Reading a helical binder against an NTF2-like protein, one trial at a time

The target is a bacterial protein of the nuclear transport factor 2 (NTF2) family, possibly one domain of a longer chain. The binder is a 90-residue helical minibinder.

Target sequence: MIDQRRAEDYAREWVEAWNAHDLDRIMAHYDDDVVFTSPFVAEVTGGADGTIEGAASLRPYFTAALARSPDLHFADVSVLVGASSVCLLYRTVRGLRAAEVMVVDEGRVRRVYAHYAPAAGS
Starting binder sequence: SEELAKERYDFFVDAFRAIAKEYGLTKEEAVELMKKAFEEYFKDNPEKKFLDEFFAKNDREEIIELLKDPEYAKALYDLLVAFRNYLENR

A model of the two together, with the target as the first chain:
Amino acid sequence: MIDQRRAEDYAREWVEAWNAHDLDRIMAHYDDDVVFTSPFVAEVTGGADGTIEGAASLRPYFTAALARSPDLHFADVSVLVGASSVCLLYRTVRGLRAAEVMVVDEGRVRRVYAHYAPAAGS
Amino acid sequence: SEELAKERYDFFVDAFRAIAKEYGLTKEEAVELMKKAFEEYFKDNPEKKFLDEFFAKNDREEIIELLKDPEYAKALYDLLVAFRNYLENR
Repeated sequence: MIDQRRAEDYAREWVEAWNAHDLDRIMAHYDDDVVFTSPFVAEVTGGADGTIEGAASLRPYFTAALARSPDLHFADVSVLVGASSVCLLYRTVRGLRAAEVMVVDEGRVRRVYAHYAPAAGS
Repeated sequence: SEELAKERYDFFVDAFRAIAKEYGLTKEEAVELMKKAFEEYFKDNPEKKFLDEFFAKNDREEIIELLKDPEYAKALYDLLVAFRNYLENR
């Protein structure tokens, strides 16, 4: 069972790390064996399922993300608590809605499913 | 598609530059060390054929054409990972 207060503290630290552009603080949230899945991973790395396995493999992806978005700032953060996961809801760069479902084991993220709303239409 | 291949190229270049900056490397140093990482980590890797092609090219448009292939894009990403690991462990 995941404690609500711990989930909120996790979400706050995660967002603070990203908004500080502090890659070491960001990576500290992830287990060495994390599995990370995102539609953007599929696009840029050519991996058919959009999955990166391992923190060492994930770090260059986040390195690029920070370099490509020097004005990166996540806003409107909230959290939903699951039985063994948390869902972080936030607004990413350019105000897009995002959700990351994170499976947590012993205080570290072992699995991530990132989701993004489409860009606002005209 | 041409647009996706350009995005893959820009992603690779931005990642490469950011890793080089992280370790205080000039562009020339980073290129040389990435080639050494390739030689160290890909000797028996089936992706070697894609990276042989990458290192044989020096023209942006040629690399973008190759990046239309998702297997080539994957090989370049794996090279970035190997490059950073090489720098960390040298």

Every structure and outcome here is a structure model's plausible estimate, not a laboratory measurement.

The target's site combines helical residues (L23, D24, E43, V44, T45, A56, S57, R59, P60, Y61, T63, A64, A67, R68), a strand residue, I52, and two loop glycines, G46 and G47. It offers a greasy middle, around V44, I52, Y61 and A64, and two positive charges, R59 and R68.

The binder meets it with helix 1 and helix 5. On helix 1, F11 packs against the target's V44, Y61 and A64, E7 and D14 form salt bridges with R68, E22 forms one with R59, and R8 hydrogen-bonds to the backbone of E43. On helix 5, Y77 covers T45, I52, P60 and Y61, V81 rests on S57, and R84 lies near R59, which carries the same charge.

Each trial changes the best design so far, called the current lead.

Trial 1. Q: Is the R8H + F11I variant worse at binding the target than the current lead?
A: Yes, it is predicted to be much worse, and the lead stays. Both residues sit on helix 1, where R8 bonds to the backbone of the target's E43 and F11 fills the greasy patch at V44, Y61 and A64. With both changed, the model finds no reliable placement for the binder. Isoleucine is smaller than phenylalanine and not aromatic, which may matter here, but the pair can't be separated.

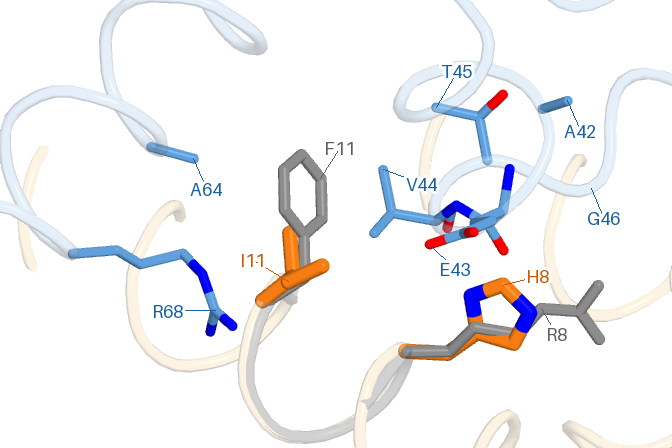
R8H + F11I laid onto the earlier design's pose, near the target's E43, V44, A64 and R68, with the old side chains gray, the new ones orange and the target's residues blue. Dashes in these pictures mark polar contacts in a single prediction; some don't hold up in repeat predictions, and the text doesn't count them.

Trial 2. Q: Can P70L + R84Y be regarded as beneficial for engagement of the target?
A: No, it is predicted to be detrimental, and the lead is kept. Both positions are on helix 5. L70 still packs on the target's G46, as P70 did. Y84 replaces a like charge near R59 with a hydrogen bond to it, and also reaches P60. These contacts look sound, so they don't explain the loss.

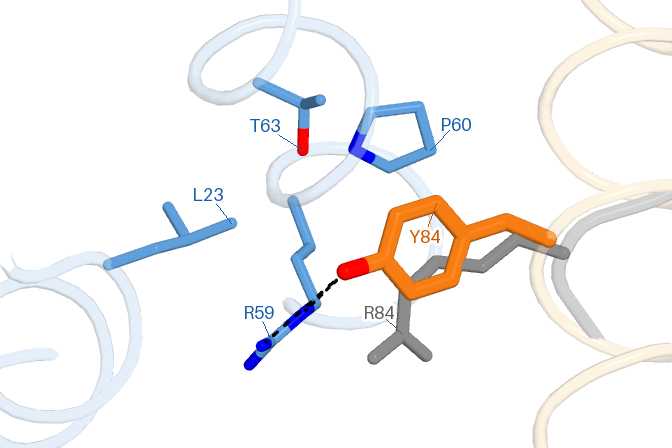
R84Y beside the target's R59 and P60.

Trial 3. Q: Describe the change in predicted affinity resulting from E61D + K74N.
A: Predicted affinity holds steady, and the lead is unchanged. Residue 61, on helix 4, has no lasting contact with the target before or after. On helix 5, position 74 bonds to the target's T45 backbone to backbone, and N74 keeps that bond. This probably explains the tolerance, since the side chain isn't what makes the link.

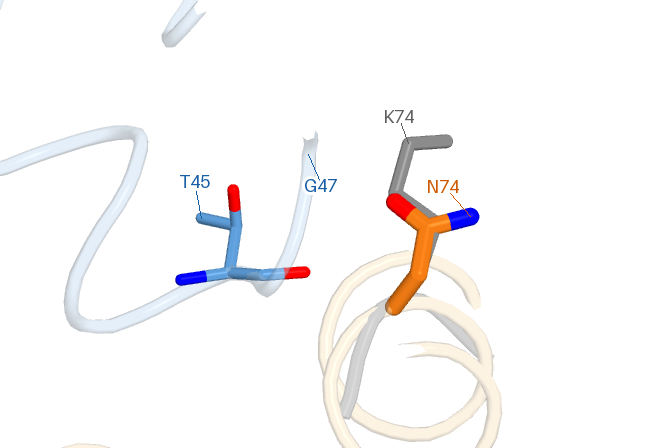
K74N beside the target's T45 and G47.

Trial 4. Q: Does the K74Q + Y77F + R84D variant weaken or strengthen the association of the binder with the target?
A: It strengthens it, by prediction, and becomes the current lead. All three mutations are on helix 5. Q74 keeps the backbone bond to the target's T45. F77 still packs on T45, I52 and Y61, but gives up P60 and the tyrosine's hydrogen bonds to the backbone of S57 and Y61. D84 now packs on P60. Swapping a positive charge for a negative one near R59 may help, though the three mutations are not tested apart.

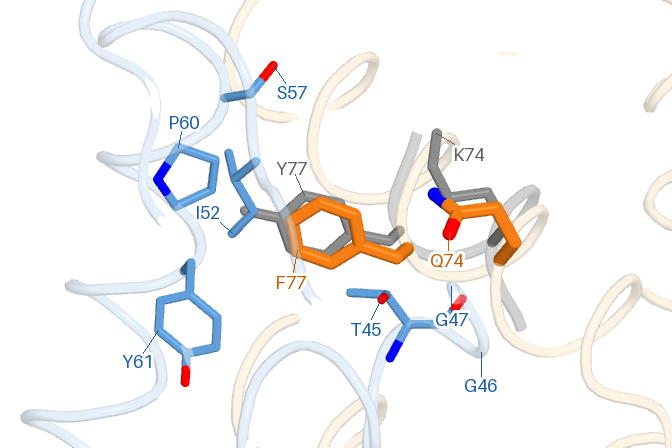
K74Q and Y77F beside the target's T45, I52 and Y61.

Trial 5. Q: Is the F11Y + E22D + D84A variant worse at binding the target than the current lead?
A: Yes, it is predicted to be worse, and the lead stays. In the lead, F11 packs on the target's V44, Y61, A64 and R68; Y11 keeps all but Y61. D22, one carbon shorter than E22, loses the salt bridge with R59 and only grazes T63. A84 still packs on P60, but without a charge. Less negative charge near R59 is a likely reason, though the blame can't be divided.

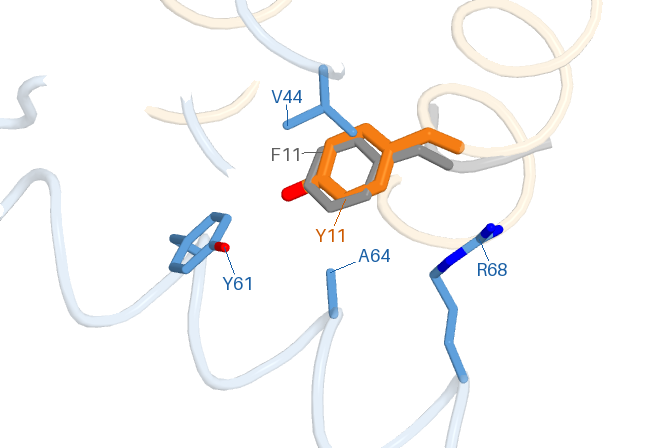
F11Y beside the target's V44, Y61, A64 and R68.

Trial 6. Q: Can A15L + A73T + F77S be regarded as beneficial for engagement of the target?
A: No, it is predicted to be strongly detrimental, and the lead is kept. In the lead, A15 on helix 1 packs on the target's A64, A73 on helix 5 lightly meets V44, T45 and G46, and F77 covers T45, I52 and Y61. The model cannot place the variant with confidence. Serine is small and polar, a poor substitute for an aromatic ring on a greasy surface, but the two bulkier side chains may share the cost.

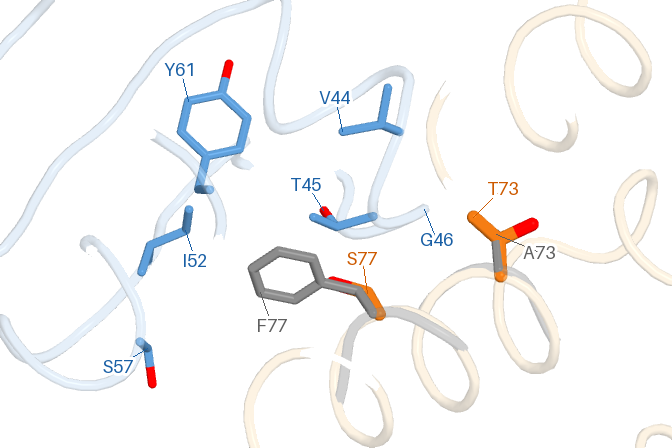
A73T and F77S laid onto the earlier design's pose, near the target's V44, T45, I52 and Y61.

Trial 7. Q: Describe the change in predicted affinity resulting from D14A + E22N + F55L.
A: Predicted affinity falls, and the lead is unchanged. On helix 1, A14 still packs on the target's R68 but loses D14's salt bridge with it. N22 loses the salt bridge with R59 and makes only slight contact with L23 and T63. Residue 55, on helix 3, has no lasting contact either way. Two lost charge pairs are the likely reason, with their shares unknown.

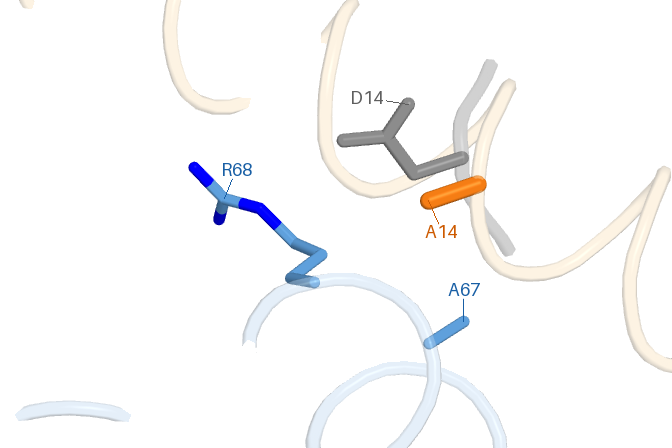
D14A beside the target's A67 and R68.

Trial 8. Q: Does the D10W + V81L + N85M variant weaken or strengthen the association of the binder with the target?
A: It weakens it greatly, by prediction, and the lead stays. In the lead, D10's backbone bonds to the target's R68, V81 packs on S57 and P60, and N85 skims A56. The variant has no dependable predicted pose. All three new side chains are larger, so crowding is a possible cause, but none is tested alone.

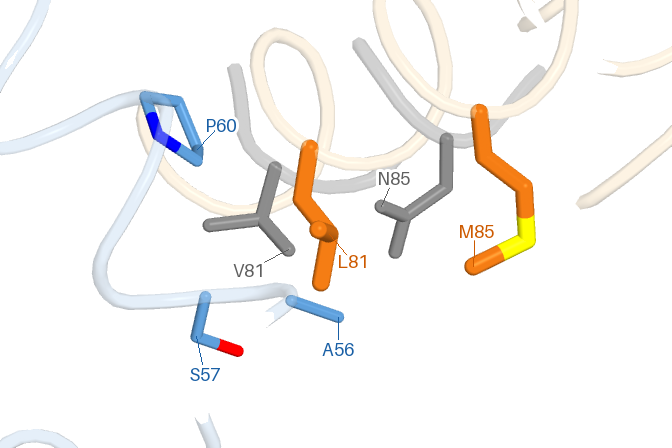
V81L and N85M beside the target's A56, S57 and P60.

Trial 9. Q: Is the F11L + V81H variant worse at binding the target than the current lead?
A: Yes, it is predicted to be much worse, and the lead is kept. F11 packs on the target's V44, Y61, A64 and R68, while V81 packs on S57 and P60 from helix 5. With both replaced, the binder's position becomes uncertain. Leucine is greasy but lacks the aromatic ring, and histidine is more polar than valine; either could contribute.

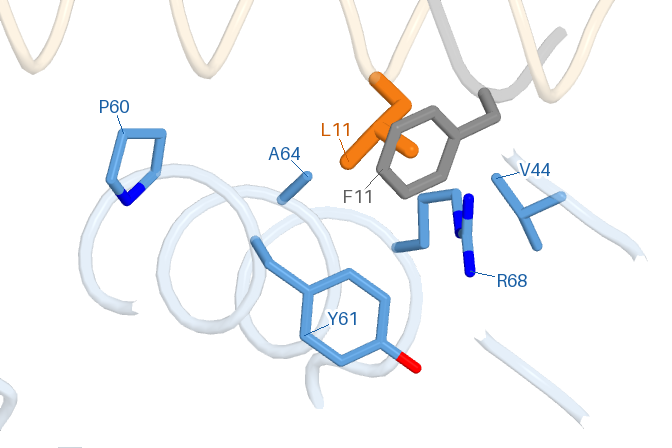
F11L beside the target's V44, Y61, A64 and R68.

Trial 10. Q: Can D14A + E22N + N85T be regarded as beneficial for engagement of the target?
A: No, it is predicted to be detrimental, and the lead stays. As in trial 7, the salt bridges to the target's R68 and R59 disappear, leaving A14 packed on R68 and N22 just touching L23 and T63. T85 gives up N85's slight contact with A56. The lost charge pairs are again the likeliest reason.

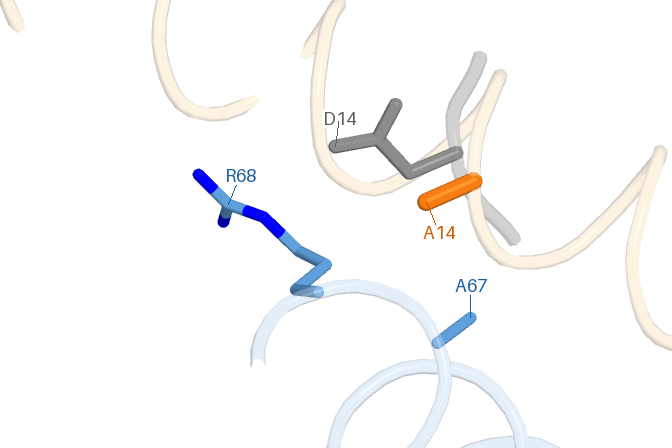
D14A, with the target's A67 and R68 drawn.

Trial 11. Q: Describe the change in predicted affinity resulting from F11Y + E22N.
A: Predicted affinity holds steady, and the lead is unchanged. Y11 keeps the target's V44, A64 and R68 but not Y61. N22 swaps the salt bridge with R59 for faint contact with L23 and R59, and L4 no longer packs on E43. The contacts alone would suggest a loss, so they don't explain this result. It does hint that losing E22's charge is affordable, at least alongside Y11.

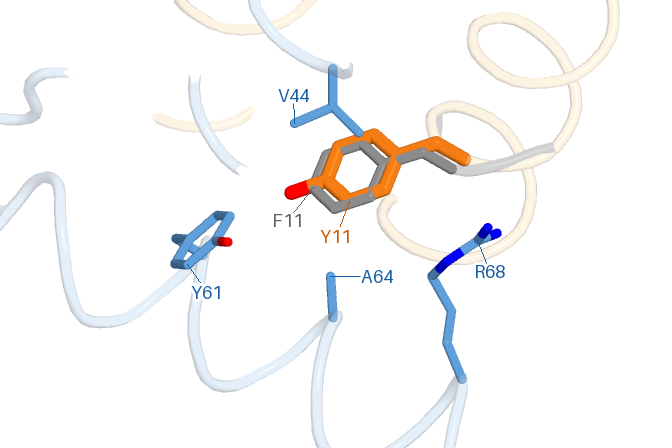
F11Y, with the target's V44, Y61, A64 and R68 drawn.

Trial 12. Q: Does the D14A + E22Q variant weaken or strengthen the association of the binder with the target?
A: It weakens it, by prediction, and the lead stays. A14 packs on the target's R68 without the salt bridge. Q22, the uncharged counterpart of glutamate, lightly touches L23, R59 and T63. Since trial 11 tolerated an uncharged residue at 22, the lost D14 charge is the stronger suspect, though D14A is never tried alone.

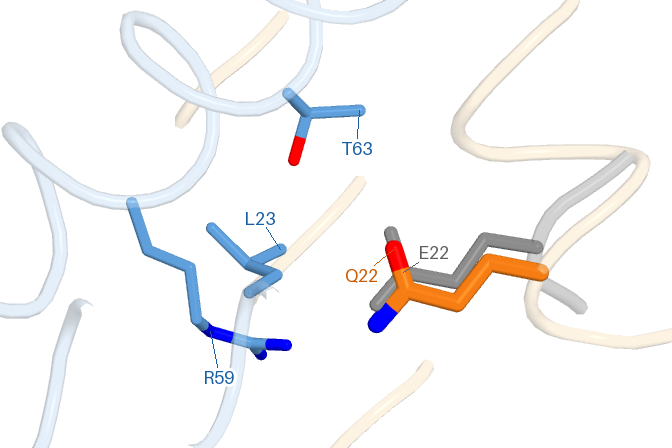
E22Q beside the target's L23, R59 and T63.

Trial 13. Q: Is the R8L + D14E + A18T variant worse at binding the target than the current lead?
A: Yes, it is predicted to be much worse, and the lead is kept. In the lead, R8 hydrogen-bonds to the backbone of the target's E43 and packs on V44, D14 pairs with R68, and A18 brushes T63 and A67. No trustworthy pose emerges for the variant. D14E preserves the charge, whereas leucine's side chain cannot hydrogen-bond, so R8L is a reasonable but unproven suspect.

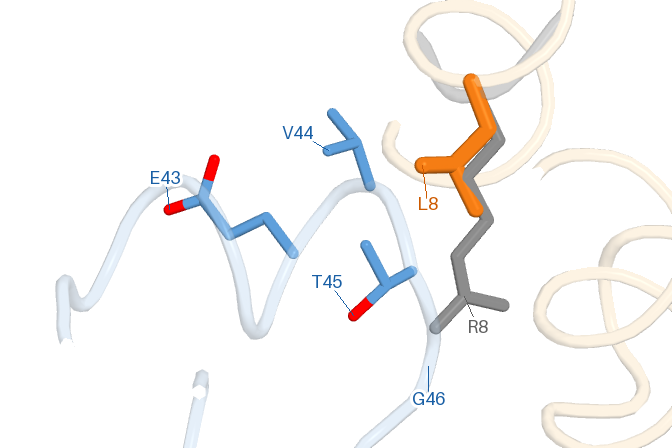
R8L laid onto the earlier design's pose, near the target's E43, V44 and T45.

Trial 14. Q: Can L4V + E7Q + F77Q be regarded as beneficial for engagement of the target?
A: No, it is predicted to be strongly detrimental, and the lead stays. The mutations touch three contacts at once: L4 packing on the target's E43, E7's salt bridge with R68, and F77's packing on T45, I52 and Y61. The model loses confidence in where the binder sits. Glutamine is polar where F77 meets greasy residues, and E7Q removes a charge; both may count.

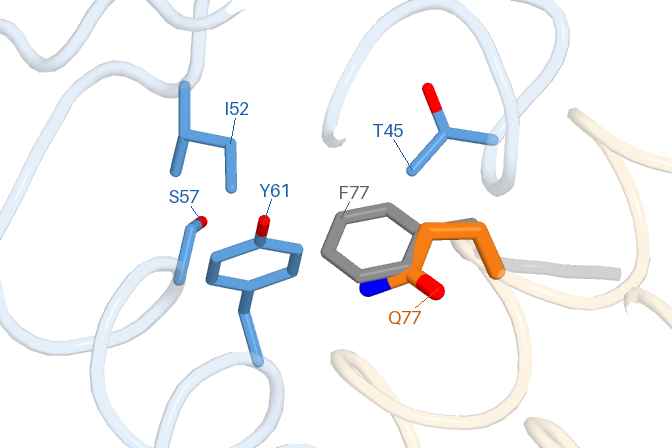
F77Q beside the target's T45, I52, S57 and Y61.

Trial 15. Q: Describe the change in predicted affinity resulting from A18N + A73L.
A: Predicted affinity falls sharply, and the lead is unchanged. Here the pose can still be read. N18 packs on the target's A67, and L73 packs on V44 and T45, both more firmly than the alanines did. Yet Q74, next door, loses its backbone bond to T45. The bulkier side chains may be shifting the helices slightly off their best fit.

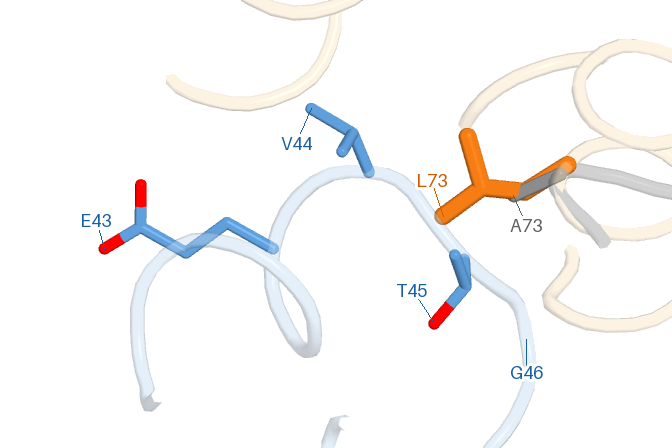
A73L beside the target's E43, V44, T45 and G46.

Trial 16. Q: Does the D10T + A15F variant weaken or strengthen the association of the binder with the target?
A: It weakens it greatly, by prediction, and the lead is kept. D10 contributes a backbone bond to the target's R68, and A15 packs on A64. The variant's pose is too uncertain to interpret. Phenylalanine is far larger than alanine, so crowding against A64 is plausible, but D10T is not ruled out.

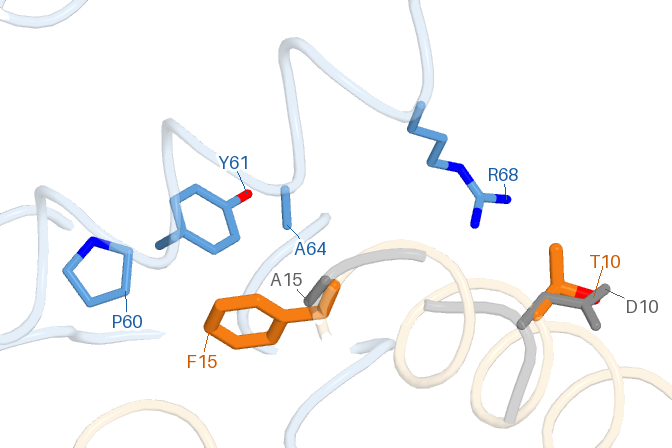
D10T and A15F beside the target's Y61, A64 and R68.

Trial 17. Q: Is the E22R + F50I variant worse at binding the target than the current lead?
A: No, it is predicted to be better, and it becomes the current lead. E22 had a salt bridge with the target's R59. R22 instead packs on L23 and forms a salt bridge with D24, despite lying near the like-charged R59. Residue 50, on helix 3, has no lasting contact before or after. The new pairing with D24 probably outweighs the repulsion, though F50I could contribute indirectly.

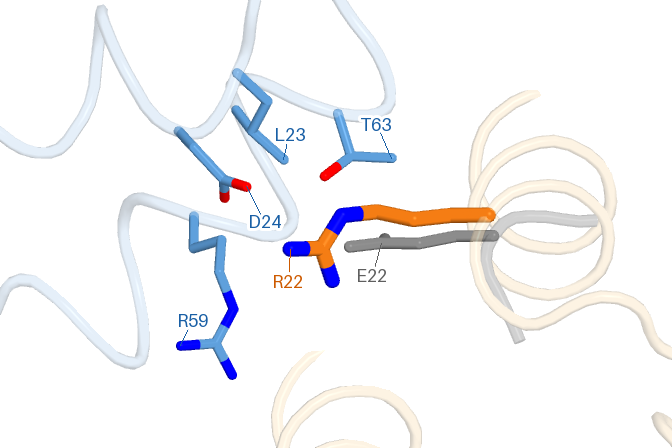
E22R beside the target's L23, D24, R59 and T63.

Trial 18. Q: Can Q74N + N85T + E88M be regarded as beneficial for engagement of the target?
A: No, it is predicted to be strongly detrimental, and the lead stays. All three positions are on helix 5: Q74 holds the backbone bond to the target's T45, N85 skims A56 and R59, and E88 packs on R59. The variant has no settled pose. E88M removes a negative charge near R59, a possible reason, but the mutations arrive together.

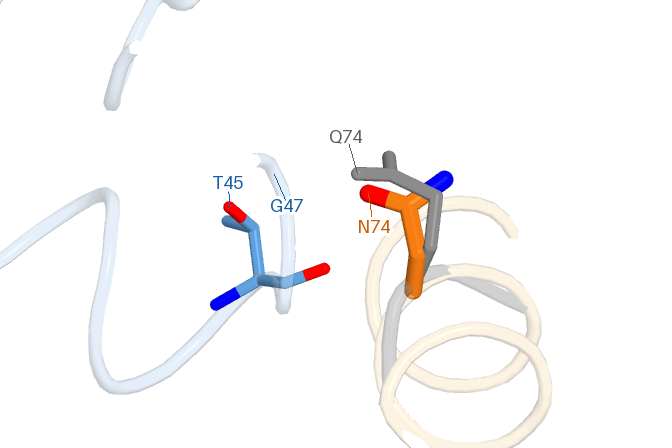
Q74N laid onto the earlier design's pose, near the target's T45 and G47.

The best design overall is the lead from trial 17, which carries E22R, F50I, K74Q, Y77F and R84D and is predicted to bind better than the start. In its modelled complex, D84 also forms a salt bridge with the target's R59.

Final binder sequence: SEELAKERYDFFVDAFRAIAKRYGLTKEEAVELMKKAFEEYFKDNPEKKILDEFFAKNDREEIIELLKDPEYAQALFDLLVAFDNYLENR

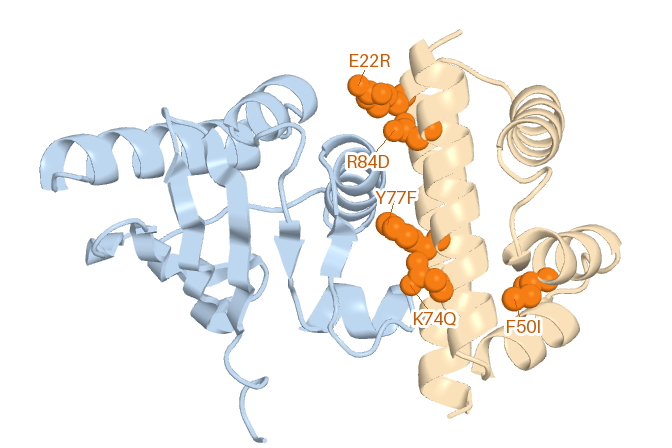
The whole final complex, with the target pale blue, the binder pale orange and the side chains that differ from the start shown as orange spheres.

What this target wants from a binder

The predictions favor two helices that each bring an aromatic ring to the greasy middle of the site. F11 serves V44, Y61 and A64; tyrosine is tolerated there in one pairing, while isoleucine and leucine appear only in variants that fare much worse. F77 serves T45, I52 and Y61; tyrosine works in the start, while serine and glutamine appear only in large losses.

Around the ring contacts, charge matters. The target's R68 favors acids at positions 7 and 14, and every variant with D14A loses ground. Near R59, D84 belongs to a winning set, and E88 is worth keeping. Position 22 is more flexible: arginine, reaching D24, is in the best design, and asparagine is neutral in one pairing.

R8, with its bond to the backbone of E43, looks worth keeping, as does a compact, greasy V81 against S57 and P60. Position 74 matters mainly for its backbone bond to T45, which lysine, glutamine and asparagine can all maintain.

What to avoid, on this evidence, is bulk at A15, A18 and A73, where every larger residue tried comes with a large predicted loss. Most of these mutations were tested in company, so they are better treated as strong suspects than as settled causes.